Mutations in a minibinder against an HTH asnC-type domain-containing protein

The starting design is a 71-residue minibinder that lays its first helix and third strand against an HTH asnC-type domain-containing protein from Gammaproteobacteria. All structures and binding outcomes here are predicted, not measured.

Target sequence: MDKFDQQIISRLQQNARASLAAIGRDIGLSRSAVAERIQRLEARGIIQGYTLKLAENGRQAVQAYFQLSFSPFKLDELLPAIQAIPELRSGHALSGEVDLILFAETDSMERLNQIRRELEQLPDLKRLLTCPVLQSISP

Starting design: MSEFERLKALALKQAKSFLESYKDDPNVRDVEVEINEYGDIYLTIYKDVEKRRPERGGKIVTVELKIEVRR

In silico complex, binder last:
């Protein structure tokens, strides 16, 4: 992956709907050269997909982070249960006292509670902290 | 309604929903509730999670909710 590929990825991360011609003008490639590089990045799995950022209007989504600690922490034993919950949008294994942080988006508090109760069933869980999102910011 | 009042109302709704989800849980051993002068909410549920043999004593898991609303 060369400098042009990196520049294309950077522009797409800022605006996935940027025109290929505009990207080409910005980095010094033709539209067709940008298109060909994007197709190769997708085919090689370097670009794995695209997603949307949606405005938070407060009505349609309940958002929370779960911070989990285990004794012991065995991530590979936990993954199947975590991956079975589609509302968990992201997760990270961390160093320190918190072993795992998960971000959830649900359409109701009831569903968030169900997810929390499922996470309580994880083996060797020591602590489960729920931190509801009060406000989102877009850096 | 001010943003602060809206966030306080949301915090109370979340706290109520959290507590209600444990009302019939036989493994809950203790509940701690703290609400400070700023309206911040700290809830802790202590659960015995030795599911197959609770009578032999078990591992206590803390399940917490923290909501800190700043003016």
């Amino acid at each position: 992956m060369d400098k042009f590929d990196q520049q294309i990825i950077s522009r797409l991360q800022q605006n996935a709907r940027a025109s290929l011609a505009a990207i080409g003008r910005d980095i010094g490639l033709s539209r067709s050269a940008v298109a060909e590089r994007i197709q190769r990045l997708e085919a090689r799995g370097i670009i794995q997909g695209y997603t949307l950022k949606l405005a938070e209007n407060g009505r349609q989504a309940v958002q929370a982070y779960f911070q989990l600690s285990f004794s012991p922490f065995k991530l590979d034993e936990l993954l199947p249960a975590i991956q079975a919950i589609p509302e968990l949008r992201s997760g990270h294994a961390l160093s320190g006292e918190v072993d795992l942080i998960l971000f959830a988006e649900t359409d109701s508090m009831e569903r968030l509670n169900q997810i929390r109760r499922e996470l309580e069933q994880l083996p060797d869980l020591k602590r489960l902290l729920t931190c509801p999102v009060l406000q989102s910011i877009s850096p | 309604m001010s943003e602060f009042e809206r966030l306080k109302a949301l915090a109370l709704k979340q706290a109520k929903s959290f507590l209600e989800s444990y009302k019939d849980d036989p493994n809950v051993r203790d509940v701690e509730v703290e609400i400070n002068e700023y309206g911040d909410i700290y809830l802790t549920i202590y659960k015995d999670v030795e599911k197959r043999r609770p009578e032999r004593g078990g591992k206590i898991v803390t399940v917490e909710l923290k909501i800190e609303v700043r003016r």

Residues numbered above 71 are the target's, and the rest are the binder's unless marked. In the third strand, Thr62, Glu64 and Lys66 pair backbone to backbone with the target's Lys126, Leu128 and Thr130. The first helix covers Met109, Asn113, Arg116 and Glu120. Each trial alters the best design so far, called the parent, and is compared with it.

Q: In the helix, Gln14 rests on Met109 and Pro132, while Asp48 in the second strand has no steady target contact. Do Gln14 to His and Asp48 to Arg weaken predicted binding?

A: No, predicted binding is stronger, and this becomes the parent. His14 keeps both partners, Arg48 makes no lasting contact, and Leu10 now reaches Leu134. The ring may fit this nonpolar patch better, but either mutation could be responsible.

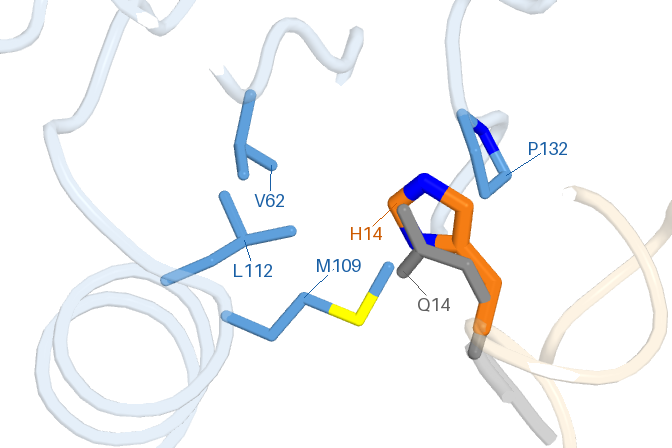
Gln14 to His near target Met109 and Pro132, with the old side chain gray, the new one orange and target residues blue. Throughout, dashed lines are the polar contacts of just the one model drawn; some don't hold up in repeat predictions, and the text doesn't count them.

Q: Ser21 meets Asn113 and Arg116, and Tyr22 hydrogen-bonds to Arg116 and Glu120. In the strand, Val61 touches Leu125 and Glu68 grazes Leu134. Say we introduce Ser21 to Thr, Tyr22 to Phe, Val61 to Ala and Glu68 to Arg. Gain, loss or no real change?

A: No real change is predicted, so the parent stays. Thr21 keeps serine's contacts, Ala61 touches Leu125 and Lys126, and Phe22 retains only packing against Arg116. Tyrosine's hydroxyl seems dispensable in this combination.

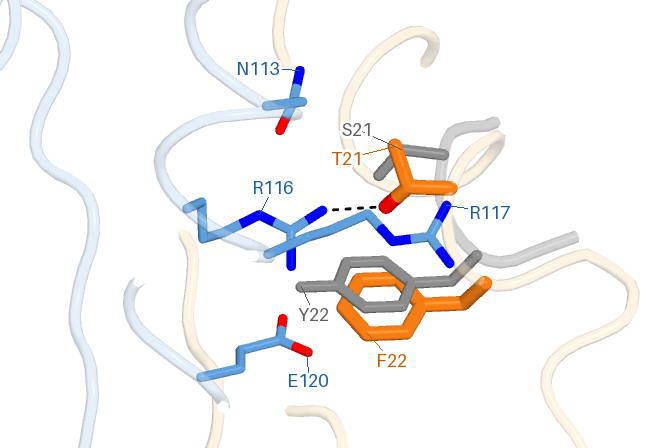
Ser21 to Thr and Tyr22 to Phe, with target Asn113, Arg116, Arg117 and Glu120.

Q: Lys13 lies against Met109, Ile41 has no steady partner, Lys47 pairs with Glu120, and Lys59 brushes Asp124 and Leu125. Do Lys13 to Glu, Ile41 to Val, Lys47 to Gln and Lys59 to Glu impair modeled binding?

A: No, modeled binding improves, and all four carry forward. Of these, only Glu13 touches the target, still at Met109. Lys51 takes over the Glu120 salt bridge, though close to positive Arg117, and Arg53 hydrogen-bonds to the Leu122 backbone. The benefit may come indirectly from these second-strand contacts.

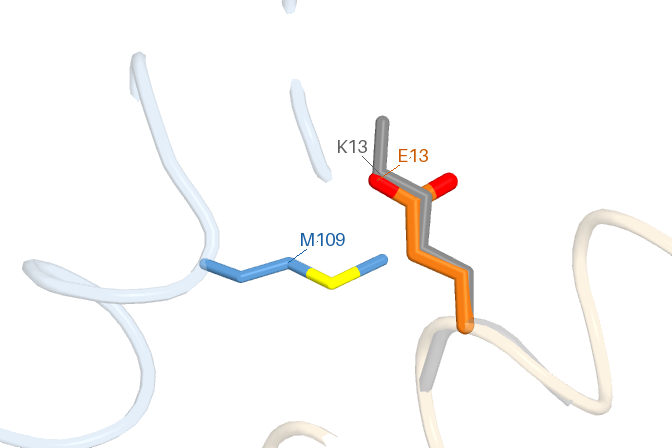
Lys13 to Glu beside target Met109.

Q: Helix residue Glu20 has no steady contact, and loop residue Glu55 skims Gln121. Does predicted binding get worse or better with Glu20 to Asp and Glu55 to Asp?

A: Most likely neither, and the parent stays. Asp55 still skims Gln121, though Arg53 loses a hydrogen bond to the Leu125 backbone. Shortening peripheral side chains without changing their charge probably costs little.

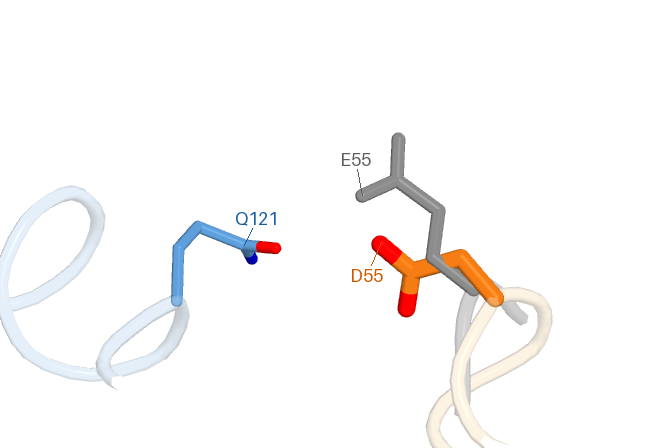
Glu55 to Asp beside target Gln121.

Q: Thr44, in the second strand, has no lasting target contact. Does Thr44 to Asn, together with Glu55 to Asp next to Gln121, make a weaker predicted binder?

A: No, predicted binding is about unchanged, and neither is kept. Asn44 finds no partner, and Asp55 stays by Gln121. The contacts of Arg53 with Leu125 and Val61 with Lys126 lapse, apparently at little cost.

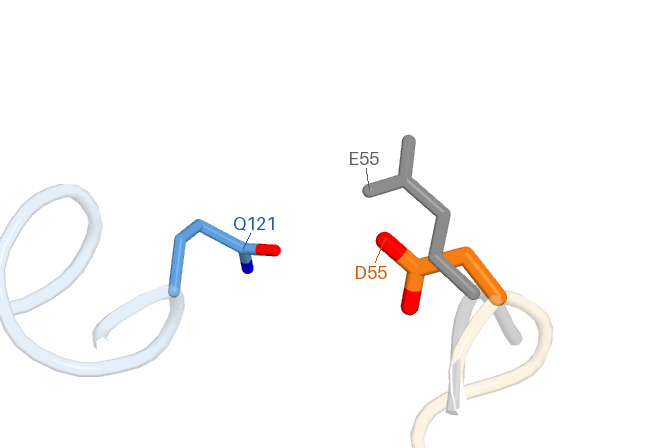
Glu55 to Asp, with target Gln121.

Q: In the pairing strand, Val63 nestles among Arg116, Glu120 and Leu128, and Ile67 covers Pro132 and Leu134. Say we make Val63 to Phe and Ile67 to Phe. Gain, loss or no real change?

A: A large predicted loss, so the parent stays. The binder cannot be placed reliably, leaving its contacts unknown. The bulky rings may crowd the paired strands apart.

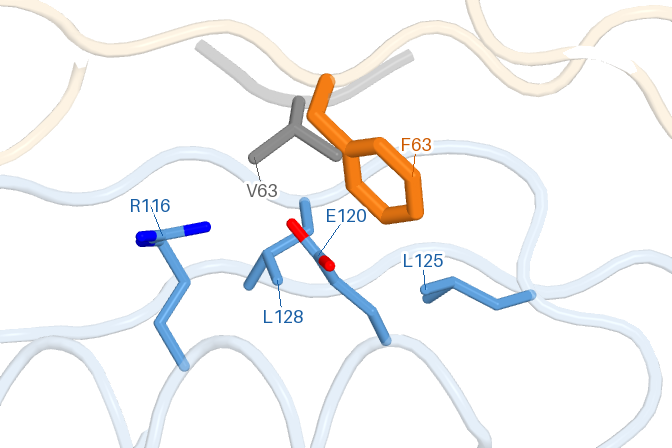
Val63 to Phe among target Arg116, Glu120, Leu125 and Leu128.

Q: Ser21 and Tyr22 hydrogen-bond to Arg116, Val61 touches Leu125 and Lys126, and Lys66 pairs with Thr130. Do Ser21 to Glu, Tyr22 to Met, Val61 to Arg and Lys66 to Asp impair predicted binding?

A: Yes, severely, and they are dropped. No trustworthy complex emerges. Long charged residues at 21 and 61 may fit poorly, and aspartate generally disfavors strands, but the effects cannot be separated.

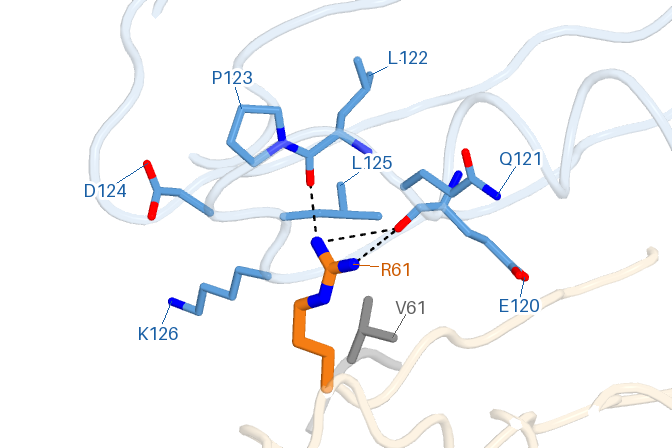
Val61 to Arg beside the target stretch from Glu120 to Lys126.

Q: Ser21 sits against Asn113, Arg53 holds the Leu122 and Leu125 backbones, Glu55 grazes Gln121, and Thr62 pairs with Lys126 and Leu128. Is binding expected to get worse or better with Ser21 to Asp, Arg53 to Asn, Glu55 to Tyr and Thr62 to Trp?

A: Far worse, most likely, and the parent stands. The binder's placement is uncertain. Asparagine may fall short of arginine's backbone partners, and aspartate may not replace serine's hydroxyl.

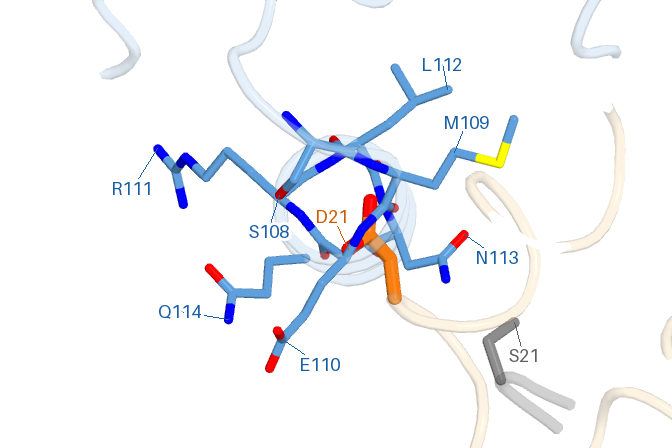
Ser21 to Asp, laid onto the parent's pose, near target Met109, Leu112 and Asn113.

Q: Glu3 hydrogen-bonds to Gln135, loop residue Asp25 pairs with Arg117, Arg53 holds target backbone, and Ile67 covers Pro132 and Leu134. Do Glu3 to Trp, Asp25 to Ala, Arg53 to Met and Ile67 to Leu weaken predicted binding?

A: Yes, greatly, and none is kept. There is no dependable structure to inspect, but removing polar groups across the interface is a plausible cause.

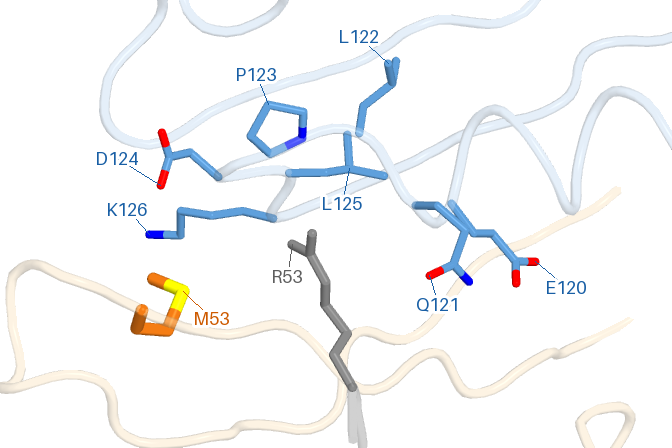
Arg53 to Met, laid onto the parent's pose, near target Leu122, Asp124 and Leu125.

Q: Say we make just Arg53 to Lys, by the Leu122 and Leu125 backbones, and Ile67 to Phe, over Pro132 and Leu134. Gain, loss or no real change?

A: A large computed loss, and the parent remains. Lys53 only brushes Asp124, Phe67 keeps Pro132 but not Leu134, and Val63 leaves Leu128. Lysine may not reproduce arginine's hydrogen bonding, or the ring may unseat the strand.

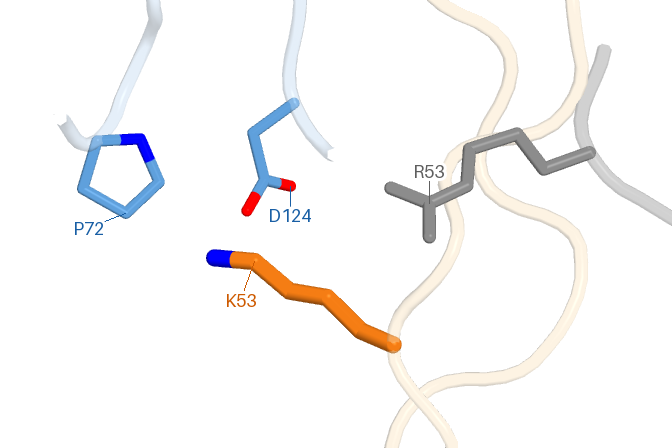
Arg53 to Lys near target Pro72 and Asp124, with the parent laid onto the new pose.

Q: Ile60 lightly touches Lys126, and Val63 sits against Arg116, Glu120 and Leu128. Do Ile60 to Tyr and Val63 to Arg impair modeled binding?

A: Yes, badly, so both are dropped. Tyr60 has no steady contact, and Arg63 hydrogen-bonds to the Glu120 backbone but gives up Arg116 and Leu128. The binder shifts, and Lys51 loses its salt bridge. Like phenylalanine, arginine may be too large for position 63.

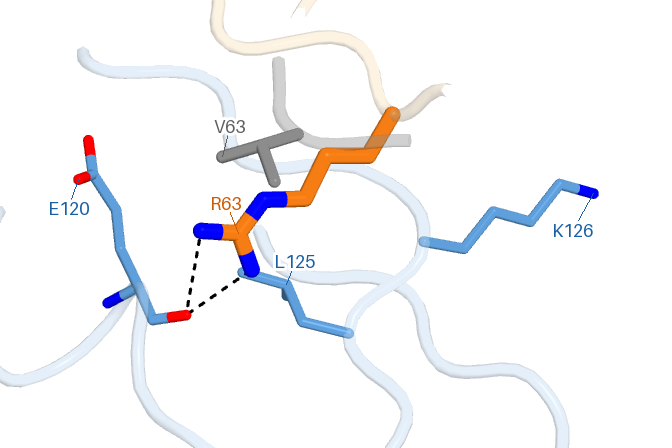
Val63 to Arg near target Glu120, Leu125 and Lys126, with the parent laid onto the new pose.

Q: Glu13 and His14 both touch Met109, and His14 also meets Pro132. Does predicted binding get worse or better with Glu13 to Ala and His14 to Tyr?

A: Most likely neither, so the parent stays. Those contacts persist and Tyr14 adds the target's Val62, while Leu10 leaves Leu134. The gain and loss may cancel.

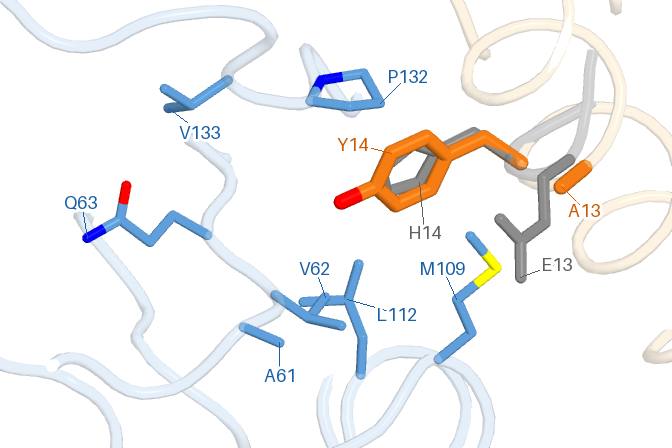
His14 to Tyr and Glu13 to Ala, with the target's Val62, Met109 and Pro132.

Q: Glu13 leans on Met109, and Lys66 pairs with the Thr130 backbone. Do Glu13 to Asp and Lys66 to Asn make a weaker predicted binder?

A: Yes, weaker, and neither is kept. Both contacts survive and Asn66 adds Leu129, but Glu3 loses Gln135 and Lys51 loses Glu120. Aspartate's poor fit in helices may contribute to these distant losses.

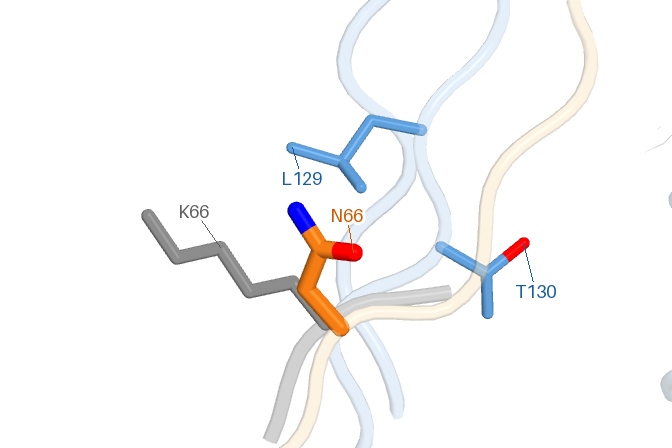
Lys66 to Asn beside target Leu129 and Thr130.

Q: Ser17 touches Met109 and hydrogen-bonds to Asn113. Glu64 lies on Leu129 and forms a salt bridge with Arg127. Say we introduce Ser17 to Thr and Glu64 to His. Gain, loss or no real change?

A: A large predicted loss, leaving the parent in place. No reliable arrangement is found. Histidine lacks the negative charge that suits Arg127, and threonine's extra methyl may crowd the helix contact.

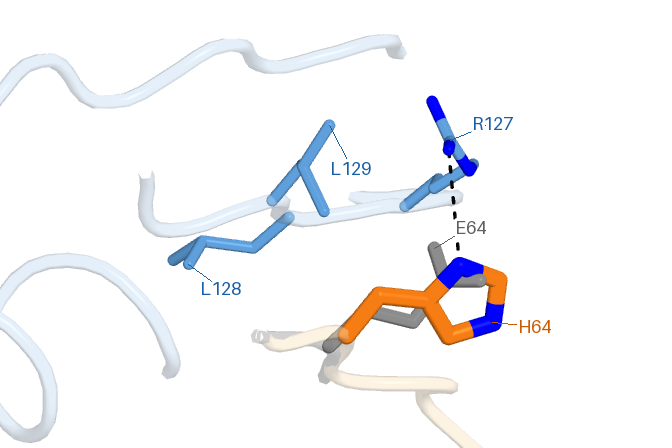
Glu64 to His beside target Arg127, Leu128 and Leu129.

Q: Ser21 hydrogen-bonds to Arg116, Thr62 pairs with the target strand, Leu65 rests on Thr130 and Pro132, and Val69 grazes Leu134. Do Ser21 to Glu, Thr62 to Trp, Leu65 to Phe and Val69 to Ile impair predicted binding?

A: Yes, heavily, and all are dropped. The complex is too uncertain to read. Every replacement is larger, so crowding is plausible.

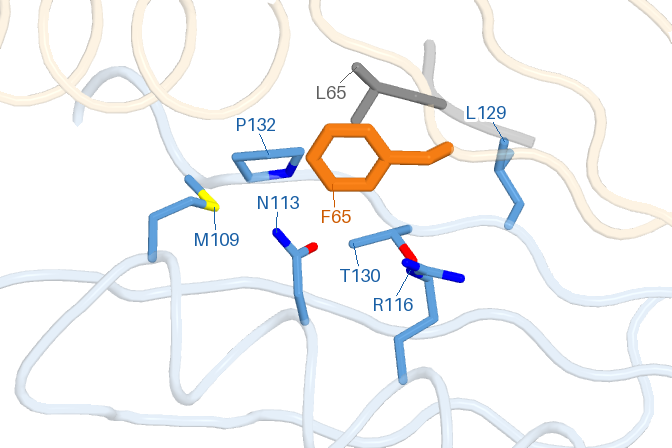
Leu65 to Phe among target Asn113, Arg116, Thr130 and Pro132.

Q: Glu3 hydrogen-bonds to Gln135, Glu13 touches Met109, Phe18 lies against Arg116, and Val69 skims Leu134. Is binding expected to get worse or better with Glu3 to Asp, Glu13 to Ile, Phe18 to Tyr and Val69 to Lys?

A: Far worse, most likely, so the parent stays. The shorter Asp3 loses Gln135 and Val63 leaves Leu128, while the other mutated residues keep their partners. These modest changes do not readily explain so large a drop.

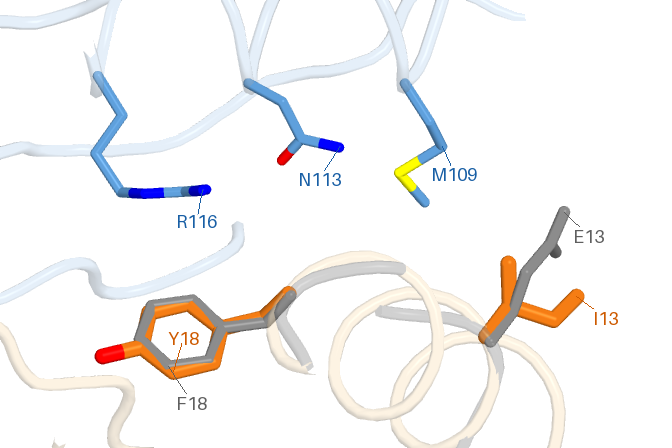
Phe18 to Tyr and Glu13 to Ile, with target Met109, Asn113 and Arg116.

Q: Phe18 meets Arg116, Asp25 pairs with Arg117, Lys51 pairs with Glu120, and Leu65 covers Thr130 and Pro132. Do Phe18 to Ala, Asp25 to Arg, Lys51 to Ser and Leu65 to Phe weaken predicted binding?

A: Yes, greatly, and none is kept. The binder has no convincing placement. Losing a ring and both salt bridges, while putting positive charge near Arg117, could account for this.

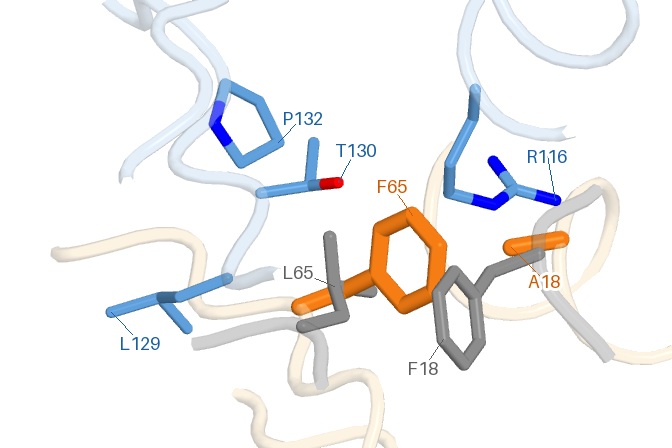
Leu65 to Phe and Phe18 to Ala, laid onto the parent's pose, near target Arg116, Thr130 and Pro132.

The best design comes from the third trial and is predicted to bind far better than the start. It carries Lys13 to Glu, Gln14 to His, Ile41 to Val, Lys47 to Gln, Asp48 to Arg and Lys59 to Glu.

Final design: MSEFERLKALALEHAKSFLESYKDDPNVRDVEVEINEYGDVYLTIYQRVEKRRPERGGEIVTVELKIEVRR

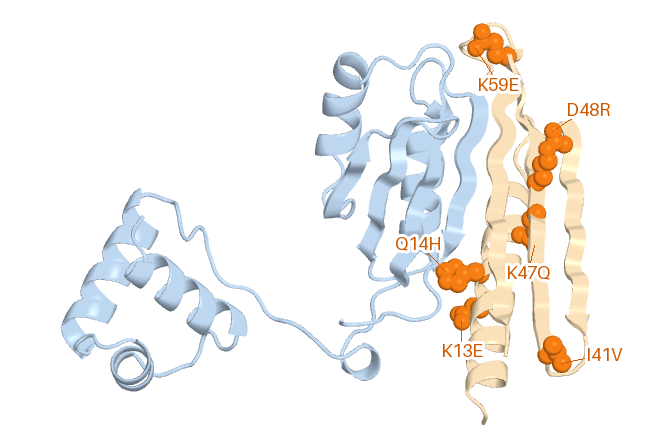
The whole final complex, with the target pale blue, the binder pale orange and side chains that differ from the start as orange spheres.

Because every trial combines mutations, preferences at single positions are inferences. The predictions favor a strand paired to the target through positions 62, 64 and 66, with aliphatic Val63, Leu65 and Ile67 for packing and acidic Glu64 facing Arg127. On the helix, they favor a ring at 14 over Met109 and Pro132, serine at 17, a small hydroxyl residue at 21, and Phe18 and an aromatic residue at 22 against Arg116. Around this core, the favored design sets Asp25 against Arg117, Lys51 against Glu120 and Arg53 against target backbone.

The predictions tolerate small changes at 20, 44 and 55. They disfavor combinations that enlarge 62, 63 or 65, replace Ile67 or Arg53, put an acid at 21, or remove the acid at 25 or 64.